Design review of an antibody Fv against a ParE-like toxin

The binder covers a patch of strands and loops on its target, with a helix to one side. This surface offers exposed backbone for hydrogen bonding, a mixture of acidic and basic side chains, and a few hydrophobic ones. The target is a ParE-like toxin domain protein from a bacterial type II toxin-antitoxin system.

Target sequence: MKTSFKRPFAQYVKKATKPLRLAIEDEVEMICETPEIGELKAGDLADVRVYKFRFNQQEYLIAYRSPTRNTPVEFMIIDFYQIGTHENFYDKLKQYLRHDKNPREI

Starting Fv: VH: EVQLVQSGAEVKKPGSSVKVSCKASGGTFKNYAASWVRQAPGQGLEWMGVIIFVSGTTNYAQKFQGRVTITADESTSTAYMELSSLRSEDTAVYYCARRRYNSVKDLSWGQGTLVTVSS VL: NFMLTQPHSVSESPGKTVTISCTRSSGDIEISSVQWYQQRPGSAPTTVIYEYRYRPSGVPDRFSGSIDSSSNSASLTISGLKTEDEADYYCQSNDEITYAMVFGGGTKLTVL

Co-folded model of the target and the binder:
């Protein structure tokens, strides 16, 4: 299982405190072990899943896409798009997905 | 598969309280949320409230705020719903439902508990 | 909060196809996944569709779910209707912040 961290996700992790960064790493590992754990979205967010976790009484959201069931293991990549709190999360995510010009990060 | 087993039917007088239990058999409430949903005779499903087990956070429907208390006992894998100041319109089947806190997967329903409020 | 609106009743003959709509009053249906429950008289609800379109194990493939983002609605479609499909059907989504389960008003399906 390979991972790709898009700029909004990576920048958020860089700015996070060490305790929060360690918590995010644990939840990313959970997503990699069970890619279907996040709630499936539709429409403009088709095939995006959003996984929620709590850290220090704050709820955080991770937006990602998982590979299809028929993808061979050697080509399985989970794309992590965004992490944040509820405020403006989906509006920012939709804007990123409409204007995403960056290649996948490995 | 998890089974949610609820306490038995109850007959109550107006003004009293009822406490319904919901035990997870073959599973747990860890990383889960438990909701309580009721259904009056001939009516639809009505959400009453939720407890998020990992944090103990509760949220109640405005209609029941002040009358409902939802609790959980992790040592017995049991959720509870207590409804006070009972009225005849509280006559309903009360269901518990369990789902993962961060997913809609693994939703399970209890068998229901009939609560009859009559004088 | 938001409301989910369903028709009160639908009816159709055995072997035919029925579609039950579920319209969300506010907020994007795309963000909070839609579940569908079947409830027979005297029984607890059971899941027939989760996450808009997926069937739990044991649910026949004649049950399908879809959404229409332009009308902010979801649909449950039952093809090859059987008399055993006669039941009440509820759509449901969670409130994204409070985790409230929001139910539609329910649809009585009659198979005649």
């Amino acid at each position: 299982m390979k991972t790709s961290f898009k700029r909004p996700f990576a920048q958020y992790v860089k700015k996070a405190t060490k305790p929060l960064r360690l918590a995010i790493e644990d939840e990313v590992e959970m997503i990699c072990e069970t890619p279907e754990i996040g709630e499936l979205k539709a429409g403009d967010l088709a095939d995006v899943r959003v996984y929620k976790f709590r850290f220090n009484q704050q709820e955080y959201l991770i937006a990602y896409r998982s590979p299809t069931r028929n993808t061979p293991v050697e080509f399985m990549i989970i794309d992590f798009y965004q992490i944040g709190t509820h405020e403006n999360f989906y509006d920012k995510l939709k804007q990123y997905l409409r204007h995403d010009k960056n290649p996948r990060e490995i | 598969e998890v089974q949610l087993v609820q306490s038995g039917a109850e007959v109550k007088k107006p003004g009293s309280s009822v406490k319904v239990s919901c035990k997870a058999s073959g599973g747990t409430f860890k990383n889960y949320a438990a909701s309580w949903v009721r259904q009056a005779p001939g009516q639809g499903l009505e959400w009453m409230g939720v407890i998020i087990f990992v944090s103990g956070t509760t949220n109640y429907a405005q209609k029941f705020q002040g009358r409902v208390t939802i609790t959980a006992d992790e040592s017995t894998s049991t959720a509870y719903m207590e409804l006070s100041s009972l009225r005849s319109e509280d006559t309903a089947v009360y269901y518990c439902a369990r789902r993962r806190y961060n997913s809609v997967k693994d939703l399970s329903w209890g068998q229901g508990t009939l609560v009859t409020v009559s004088s | 909060n938001f409301m989910l609106t369903q028709p009160h009743s639908v009816s159709e003959s055995p072997g035919k196809t029925v579609t039950i709509s579920c319209t969300r009053s506010s907020g994007d249906i795309e963000i909070s996944s839609v579940q569908w429950y079947q409830q027979r008289p005297g029984s607890a609800p059971t899941t027939v569709i989760y996450e808009y379109r997926y069937r739990p194990s044991g649910v026949p493939d004649r049950f399908s779910g879809s959404i229409d983002s332009s009308s902010n609605s979801a649909s449950l479609t039952i093809s090859g209707l059987k008399t055993e499909d006669e039941a009440d059907y509820y759509c449901q989504s969670n409130d994204e912040i409070t985790y409230a389960m929001v139910f539609g008003g329910g649809t009585k399906l009659t198979v005649l």

Nothing here is measured: the structures are predictions, and each effect comes from comparing the modelled interfaces. Binder residues carry H: or L: for the heavy or light chain and are numbered sequentially along each, while target residues have no prefix. Each variant is made from the best design so far, called the parent, and is compared with it.

L:E30->D, in CDR-L1, is predicted to leave binding about the same. The glutamate lies against A42 and G43 and forms a salt bridge with K94, but also sits near the acidic D44. The shorter aspartate keeps only the packing and backbone hydrogen bond with A42. An attraction and a repulsion disappear together and may cancel. The starting design remains the parent.

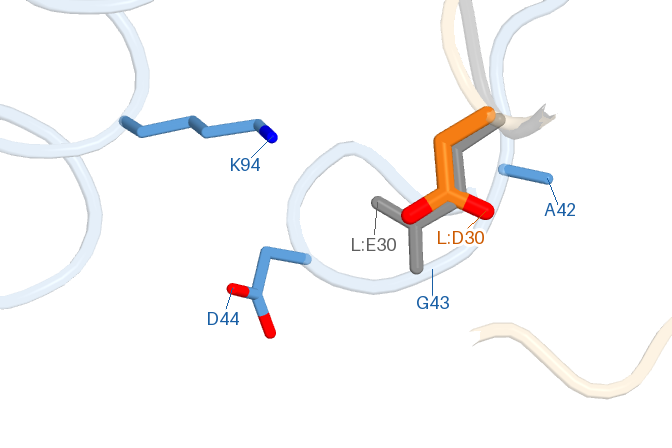
L:E30->D beside A42, G43, D44 and K94, with the old side chain gray, the new one orange and target residues blue. Dashes in these pictures mark polar contacts in a single prediction; the text counts only contacts that most of the models share.

H:N102->S with L:I31->Y is expected to hurt binding. In CDR-H3, serine gives up the asparagine's packing and hydrogen bond with K52, bonding instead to the backbone of I37 and E39. The tyrosine keeps the isoleucine's contacts with K41 and Y90 and also reaches L45. Elsewhere, L:D28 loses its salt bridge with K94, and L:Y99 comes away from K52. The losses apparently outweigh the gains, though neither change can be blamed alone.

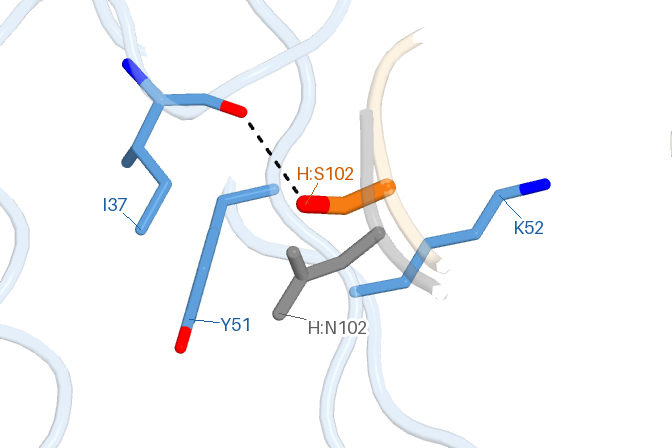
H:N102->S with I37, Y51 and K52 of the target.

L:Y99->D, in CDR-L3, is predicted to be harmless but no improvement, and is not kept. The tyrosine rests against K52 and E59 and hydrogen-bonds to the latter. Aspartate forms a salt bridge with K52, but brings negative charge close to E59, and L:E96 loses its own bridge to K52. This looks like an even exchange.

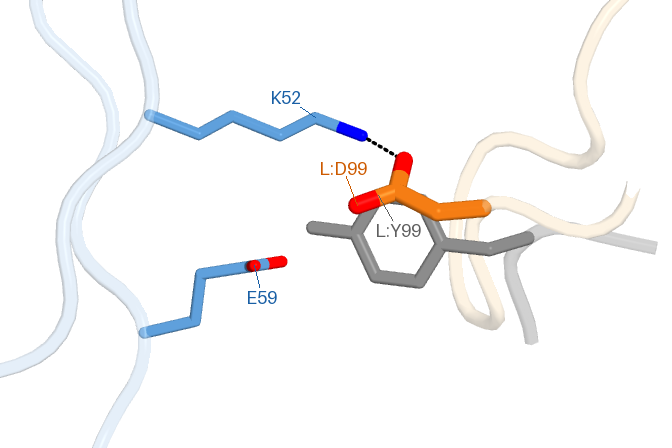
L:Y99->D beside the target's K52 and E59.

L:E96->M is predicted to weaken binding. This CDR-L3 glutamate pairs with both K41 and K52, and it lies against Y90 and hydrogen-bonds to it. Methionine keeps the backbone hydrogen bond to K52 and touches E39, but replaces none of those side-chain interactions. A carboxylate seems to suit the site between two lysines, even with the acidic E39 nearby.

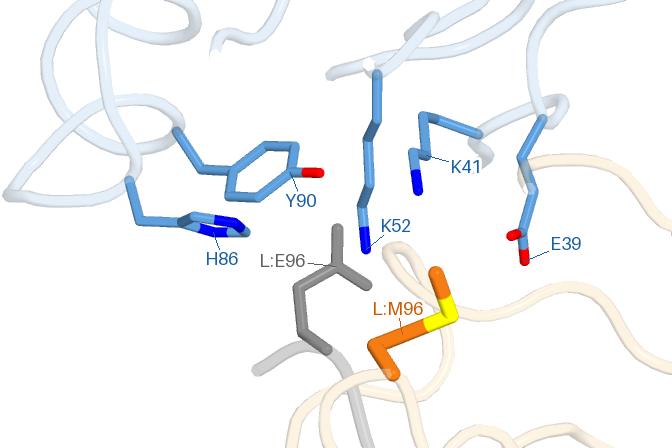
L:E96->M among E39, K41, K52, H86 and Y90.

Combining H:S103->I with L:I31->E is expected to reduce affinity. The new isoleucine rests on I37, which serine only grazes, and the glutamate adds a salt bridge with K94 while keeping the contacts with K41 and Y90. These gains do not explain the result. Placing a charge against Y90 may carry a desolvation cost, but the two changes are not separated.

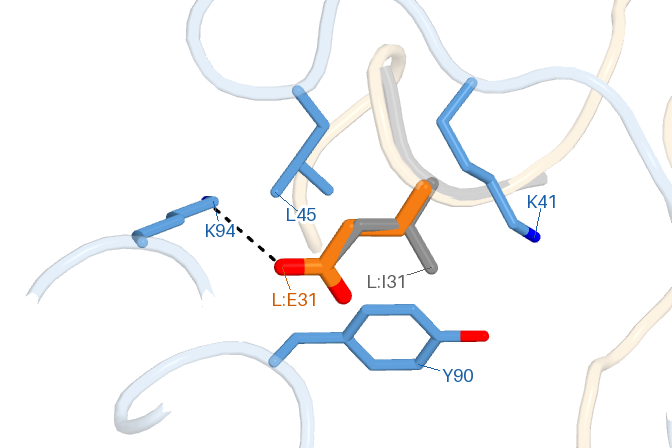
L:I31->E with K41, L45, Y90 and K94.

Reversing a charge with L:D28->R makes little difference to predicted binding. Arginine finds no stable partner, and the salt bridges to K94 from both L:D28 and L:E30 are lost, as is the close approach of L:E30 to D44. Pairing with K94 appears to be worth little overall. The parent stays as it is.

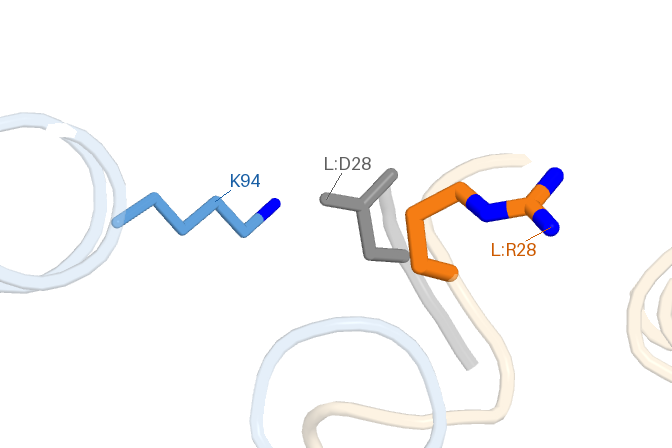
L:D28->R and the target's K94.

L:S33->N together with L:E51->M is predicted to impair binding severely. In the parent, L:S33 hydrogen-bonds to E39 through both backbone and side chain, while L:E51 bonds to the backbone of L40 and pairs with R49. The variant cannot be placed reliably on the target, so its contacts are unknown. Disrupting this polar cluster is a plausible cause, through either change or both.

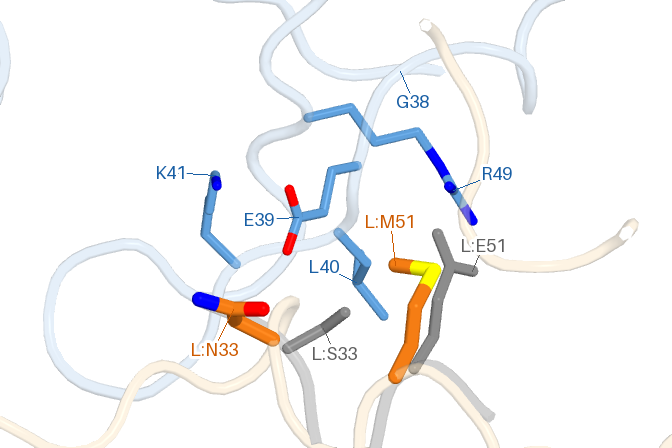
L:E51->M and L:S33->N laid onto the parent's pose, near G38, E39, L40, K41 and R49.

L:S32->N is predicted to improve binding, and this variant becomes the parent. Serine and asparagine both only brush E39. Nearby, L:E96 gains packing against H86 and loses its salt bridge with K41. The contacts give no clear explanation, although asparagine could act indirectly by adjusting the light-chain loops.

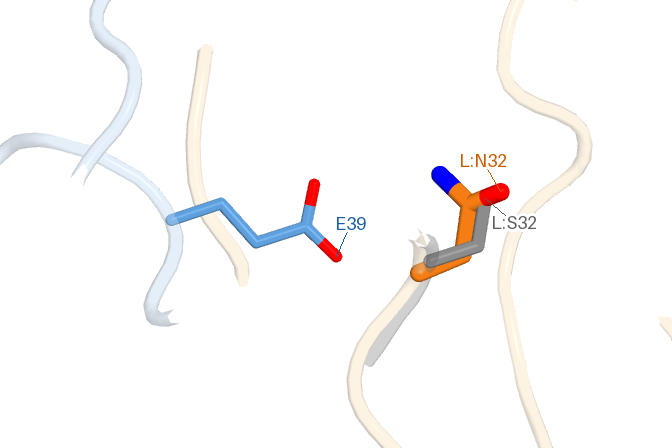
L:S32->N next to the target's E39.

The pair L:S33->M and L:Y99->F is expected to reduce affinity sharply. Methionine lies against E39 and L40 and keeps the backbone bond to E39, but cannot make the serine's side-chain hydrogen bond. Phenylalanine loses the bond to E59 and most of the tyrosine's packing. Since aspartate is tolerated in place of L:Y99, suspicion falls more on the bulky methionine, without proof.

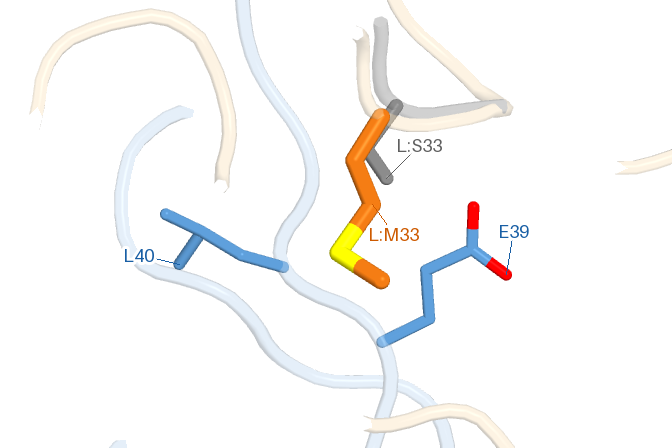
L:S33->M with E39 and L40.

On its own, L:S33->N is predicted to be very harmful. Asparagine bonds to the backbone of L40 but loses both hydrogen bonds and the packing with E39. Polarity alone is evidently not enough: the site seems to need a small hydroxyl side chain that lets the loop sit close to the target strand. That reading also fits both earlier variants that replace this serine.

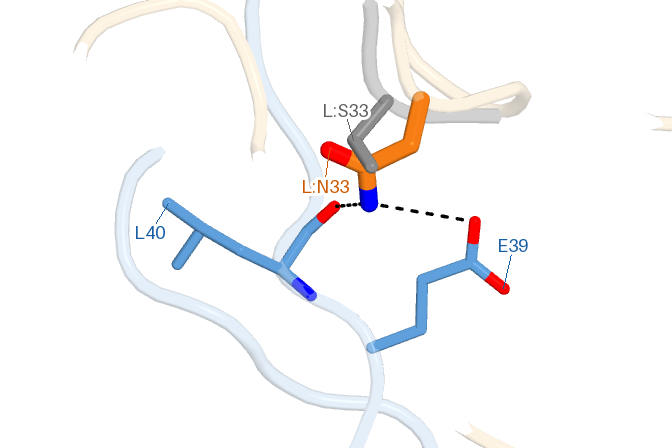
L:S33->N beside the target's E39 and L40.

H:R100->L with L:E30->G is expected to enhance affinity, and both changes are carried forward. The arginine has only marginal contact with I37, and leucine has no lasting contact. Glycine preserves the backbone hydrogen bond with A42 while shedding the glutamate's other interactions, including the bridge to K94 and the repulsion from D44. Relief of that repulsion is unlikely to be the whole story, since aspartate also avoids it without benefit. Glycine's backbone freedom or the heavy-chain change may contribute.

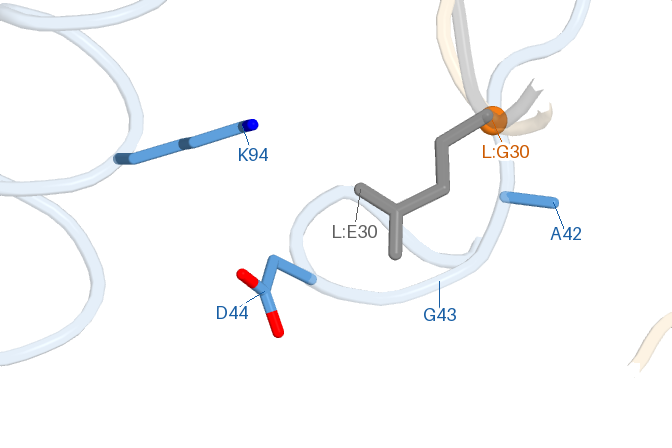
L:E30->G with A42, G43, D44 and K94.

H:S103->M is predicted to be neutral and is not adopted. Methionine trades the serine's hydrogen bond to the I37 backbone for packing against T34, E36 and I37, while H:N102 loses its packing with K52. The added surface seems only to repay what is lost.

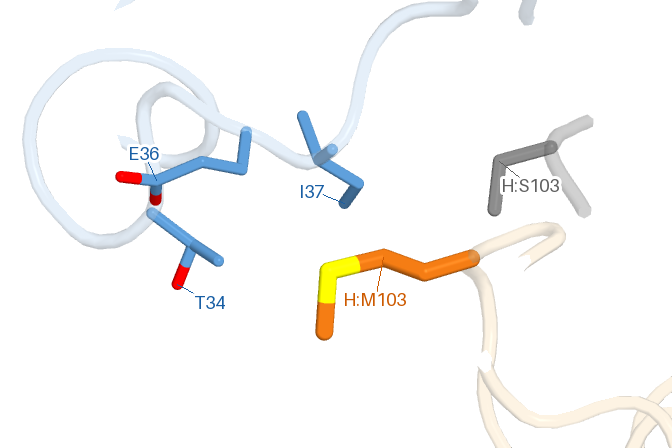
H:S103->M near T34, E36 and I37, with the parent laid onto the variant's pose.

Making L:Y50->Q and L:Y52->V together is predicted to weaken binding greatly. L:Y50, a framework residue, only skims R69, and glutamine makes no lasting contact. L:Y52 in CDR-L2 lies across K41 and A42, whereas valine scarcely reaches A42. That lost packing is the more visible cost, and a new contact between H:K105 and E36 does not make up the difference.

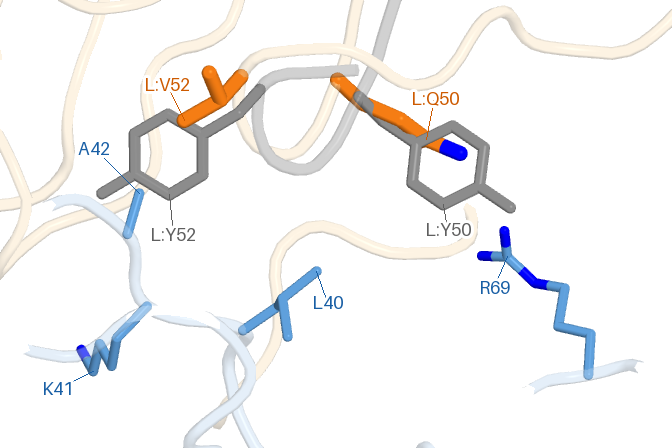
L:Y52->V and L:Y50->Q with L40, K41, A42 and R69.

L:Y52->V alone is expected to hurt badly. Valine has no stable contact with the target, so this change is enough for a large loss even with L:Y50 intact. The broad aromatic ring probably covers K41 and A42 in a way that a short, branched side chain cannot.

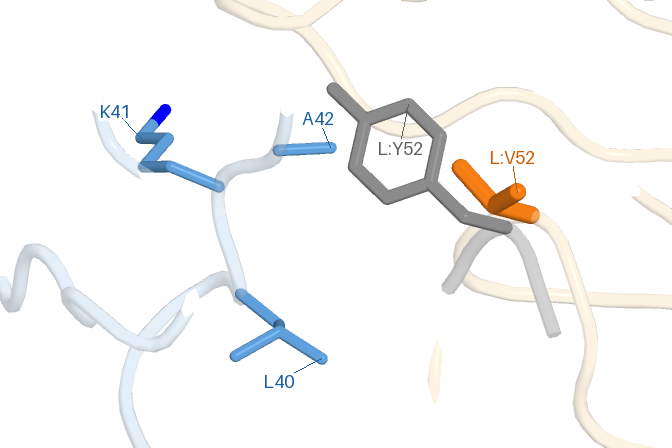
L:Y52->V beside L40, K41 and A42.

H:S103->N is predicted to strengthen binding and joins the parent. Asparagine hydrogen-bonds to the I37 backbone, as serine does. Elsewhere, H:S55 in CDR-H2 comes to rest against R54, and L:D28 moves near the like-charged D44. Keeping the polar bond with a longer side chain may let the heavy chain settle more favorably, though the local contacts do not establish this.

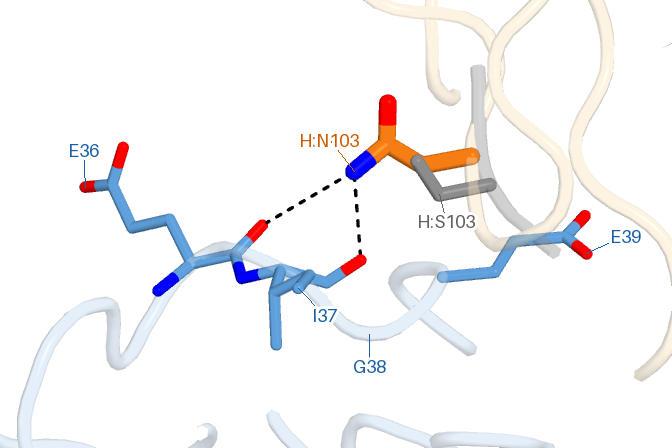
H:S103->N with E36, I37, G38 and E39.

L:Y52->W with L:Y99->N is predicted to impair binding. Tryptophan keeps the packing on K41 and A42 and extends it to L40, while asparagine loses the hydrogen bond to E59. The contact of H:S55 with R54, the bond from H:N103 to I37 and the packing of L:S33 on E39 also go. The larger ring may displace the binder, or the lost E59 bond may matter when nothing replaces it.

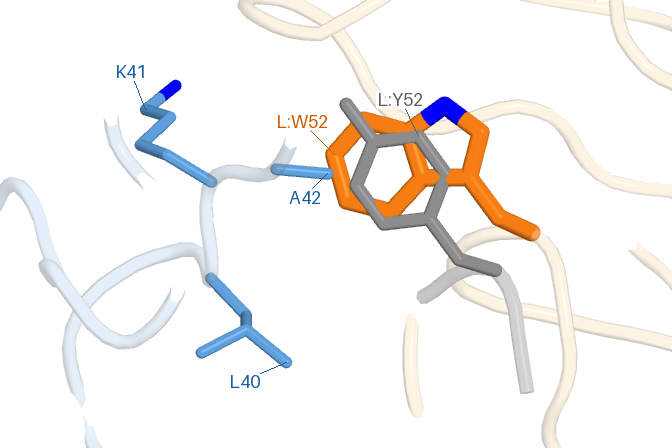
L:Y52->W with the target's L40, K41 and A42.

H:V104->S is expected neither to help nor to hurt, and the parent keeps its valine. Neither residue has a lasting contact with the target, which probably explains the tolerance. L:E51 loses its hydrogen bond to the L40 backbone at no evident cost.

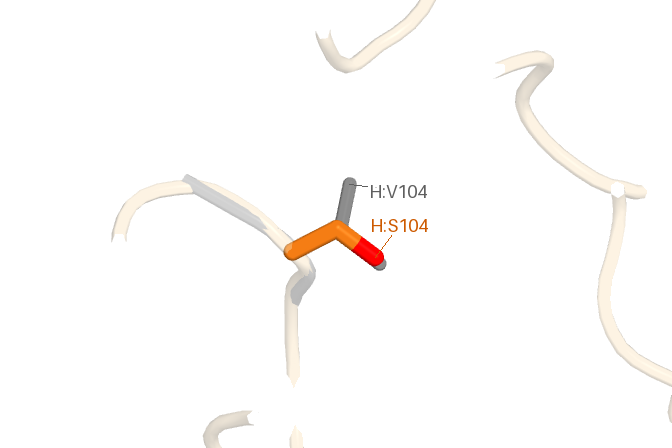
H:V104->S, with no target residue close enough to be drawn.

H:R99->L combined with L:I97->A is predicted to be harmful. Leucine loses the arginine's faint contact with E39, and alanine is too short to reach H86 as isoleucine does. Two hydrogen bonds to target backbone appear elsewhere, but H:S55 leaves R54, H:Y101 leaves K52, and H:N102 loses its backbone bond with E39. Either the missing H86 packing or a rearranged CDR-H3 could be responsible.

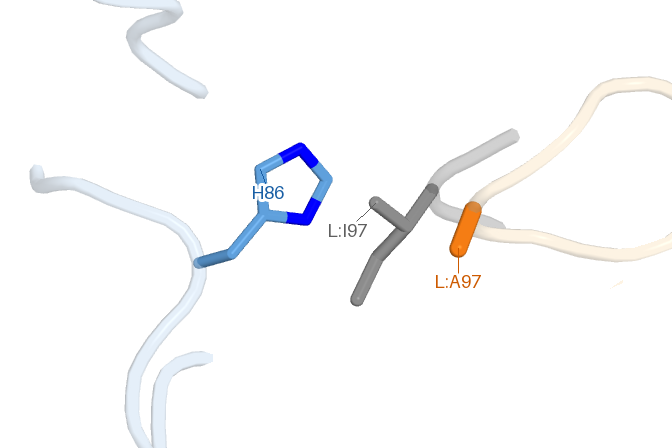
L:I97->A and the target's H86.

The best design overall carries L:S32->N, H:R100->L, L:E30->G and H:S103->N. It is predicted to bind far better than the starting design, and its interface is modelled with confidence.

Final Fv: VH: EVQLVQSGAEVKKPGSSVKVSCKASGGTFKNYAASWVRQAPGQGLEWMGVIIFVSGTTNYAQKFQGRVTITADESTSTAYMELSSLRSEDTAVYYCARRLYNNVKDLSWGQGTLVTVSS VL: NFMLTQPHSVSESPGKTVTISCTRSSGDIGINSVQWYQQRPGSAPTTVIYEYRYRPSGVPDRFSGSIDSSSNSASLTISGLKTEDEADYYCQSNDEITYAMVFGGGTKLTVL

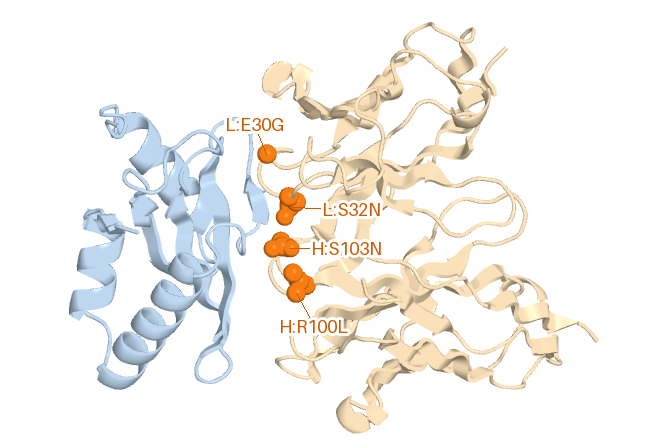
The whole final complex, with the target pale blue, the binder pale orange and the side chains that differ from the start as orange spheres.

The predictions favor a binder that fits closely along the target from E39 to A42. The clearest needs are a small hydroxyl side chain at L:S33, an aromatic ring at L:Y52, and a carboxylate at L:E96 facing K41, K52 and Y90. Around this core they favor asparagine at L:N32 and at H:N103, the latter bonding to the I37 backbone, while L:G30 holds A42 with backbone alone. L:I31, L:E51, L:I97, H:R99 and H:N102 are worth keeping, though the evidence comes only from paired changes. The things to avoid are enlarging L:S33, shrinking L:Y52 and making L:E96 hydrophobic. Salt bridges to K94 and extra hydrophobic bulk against I37 show no clear predicted benefit.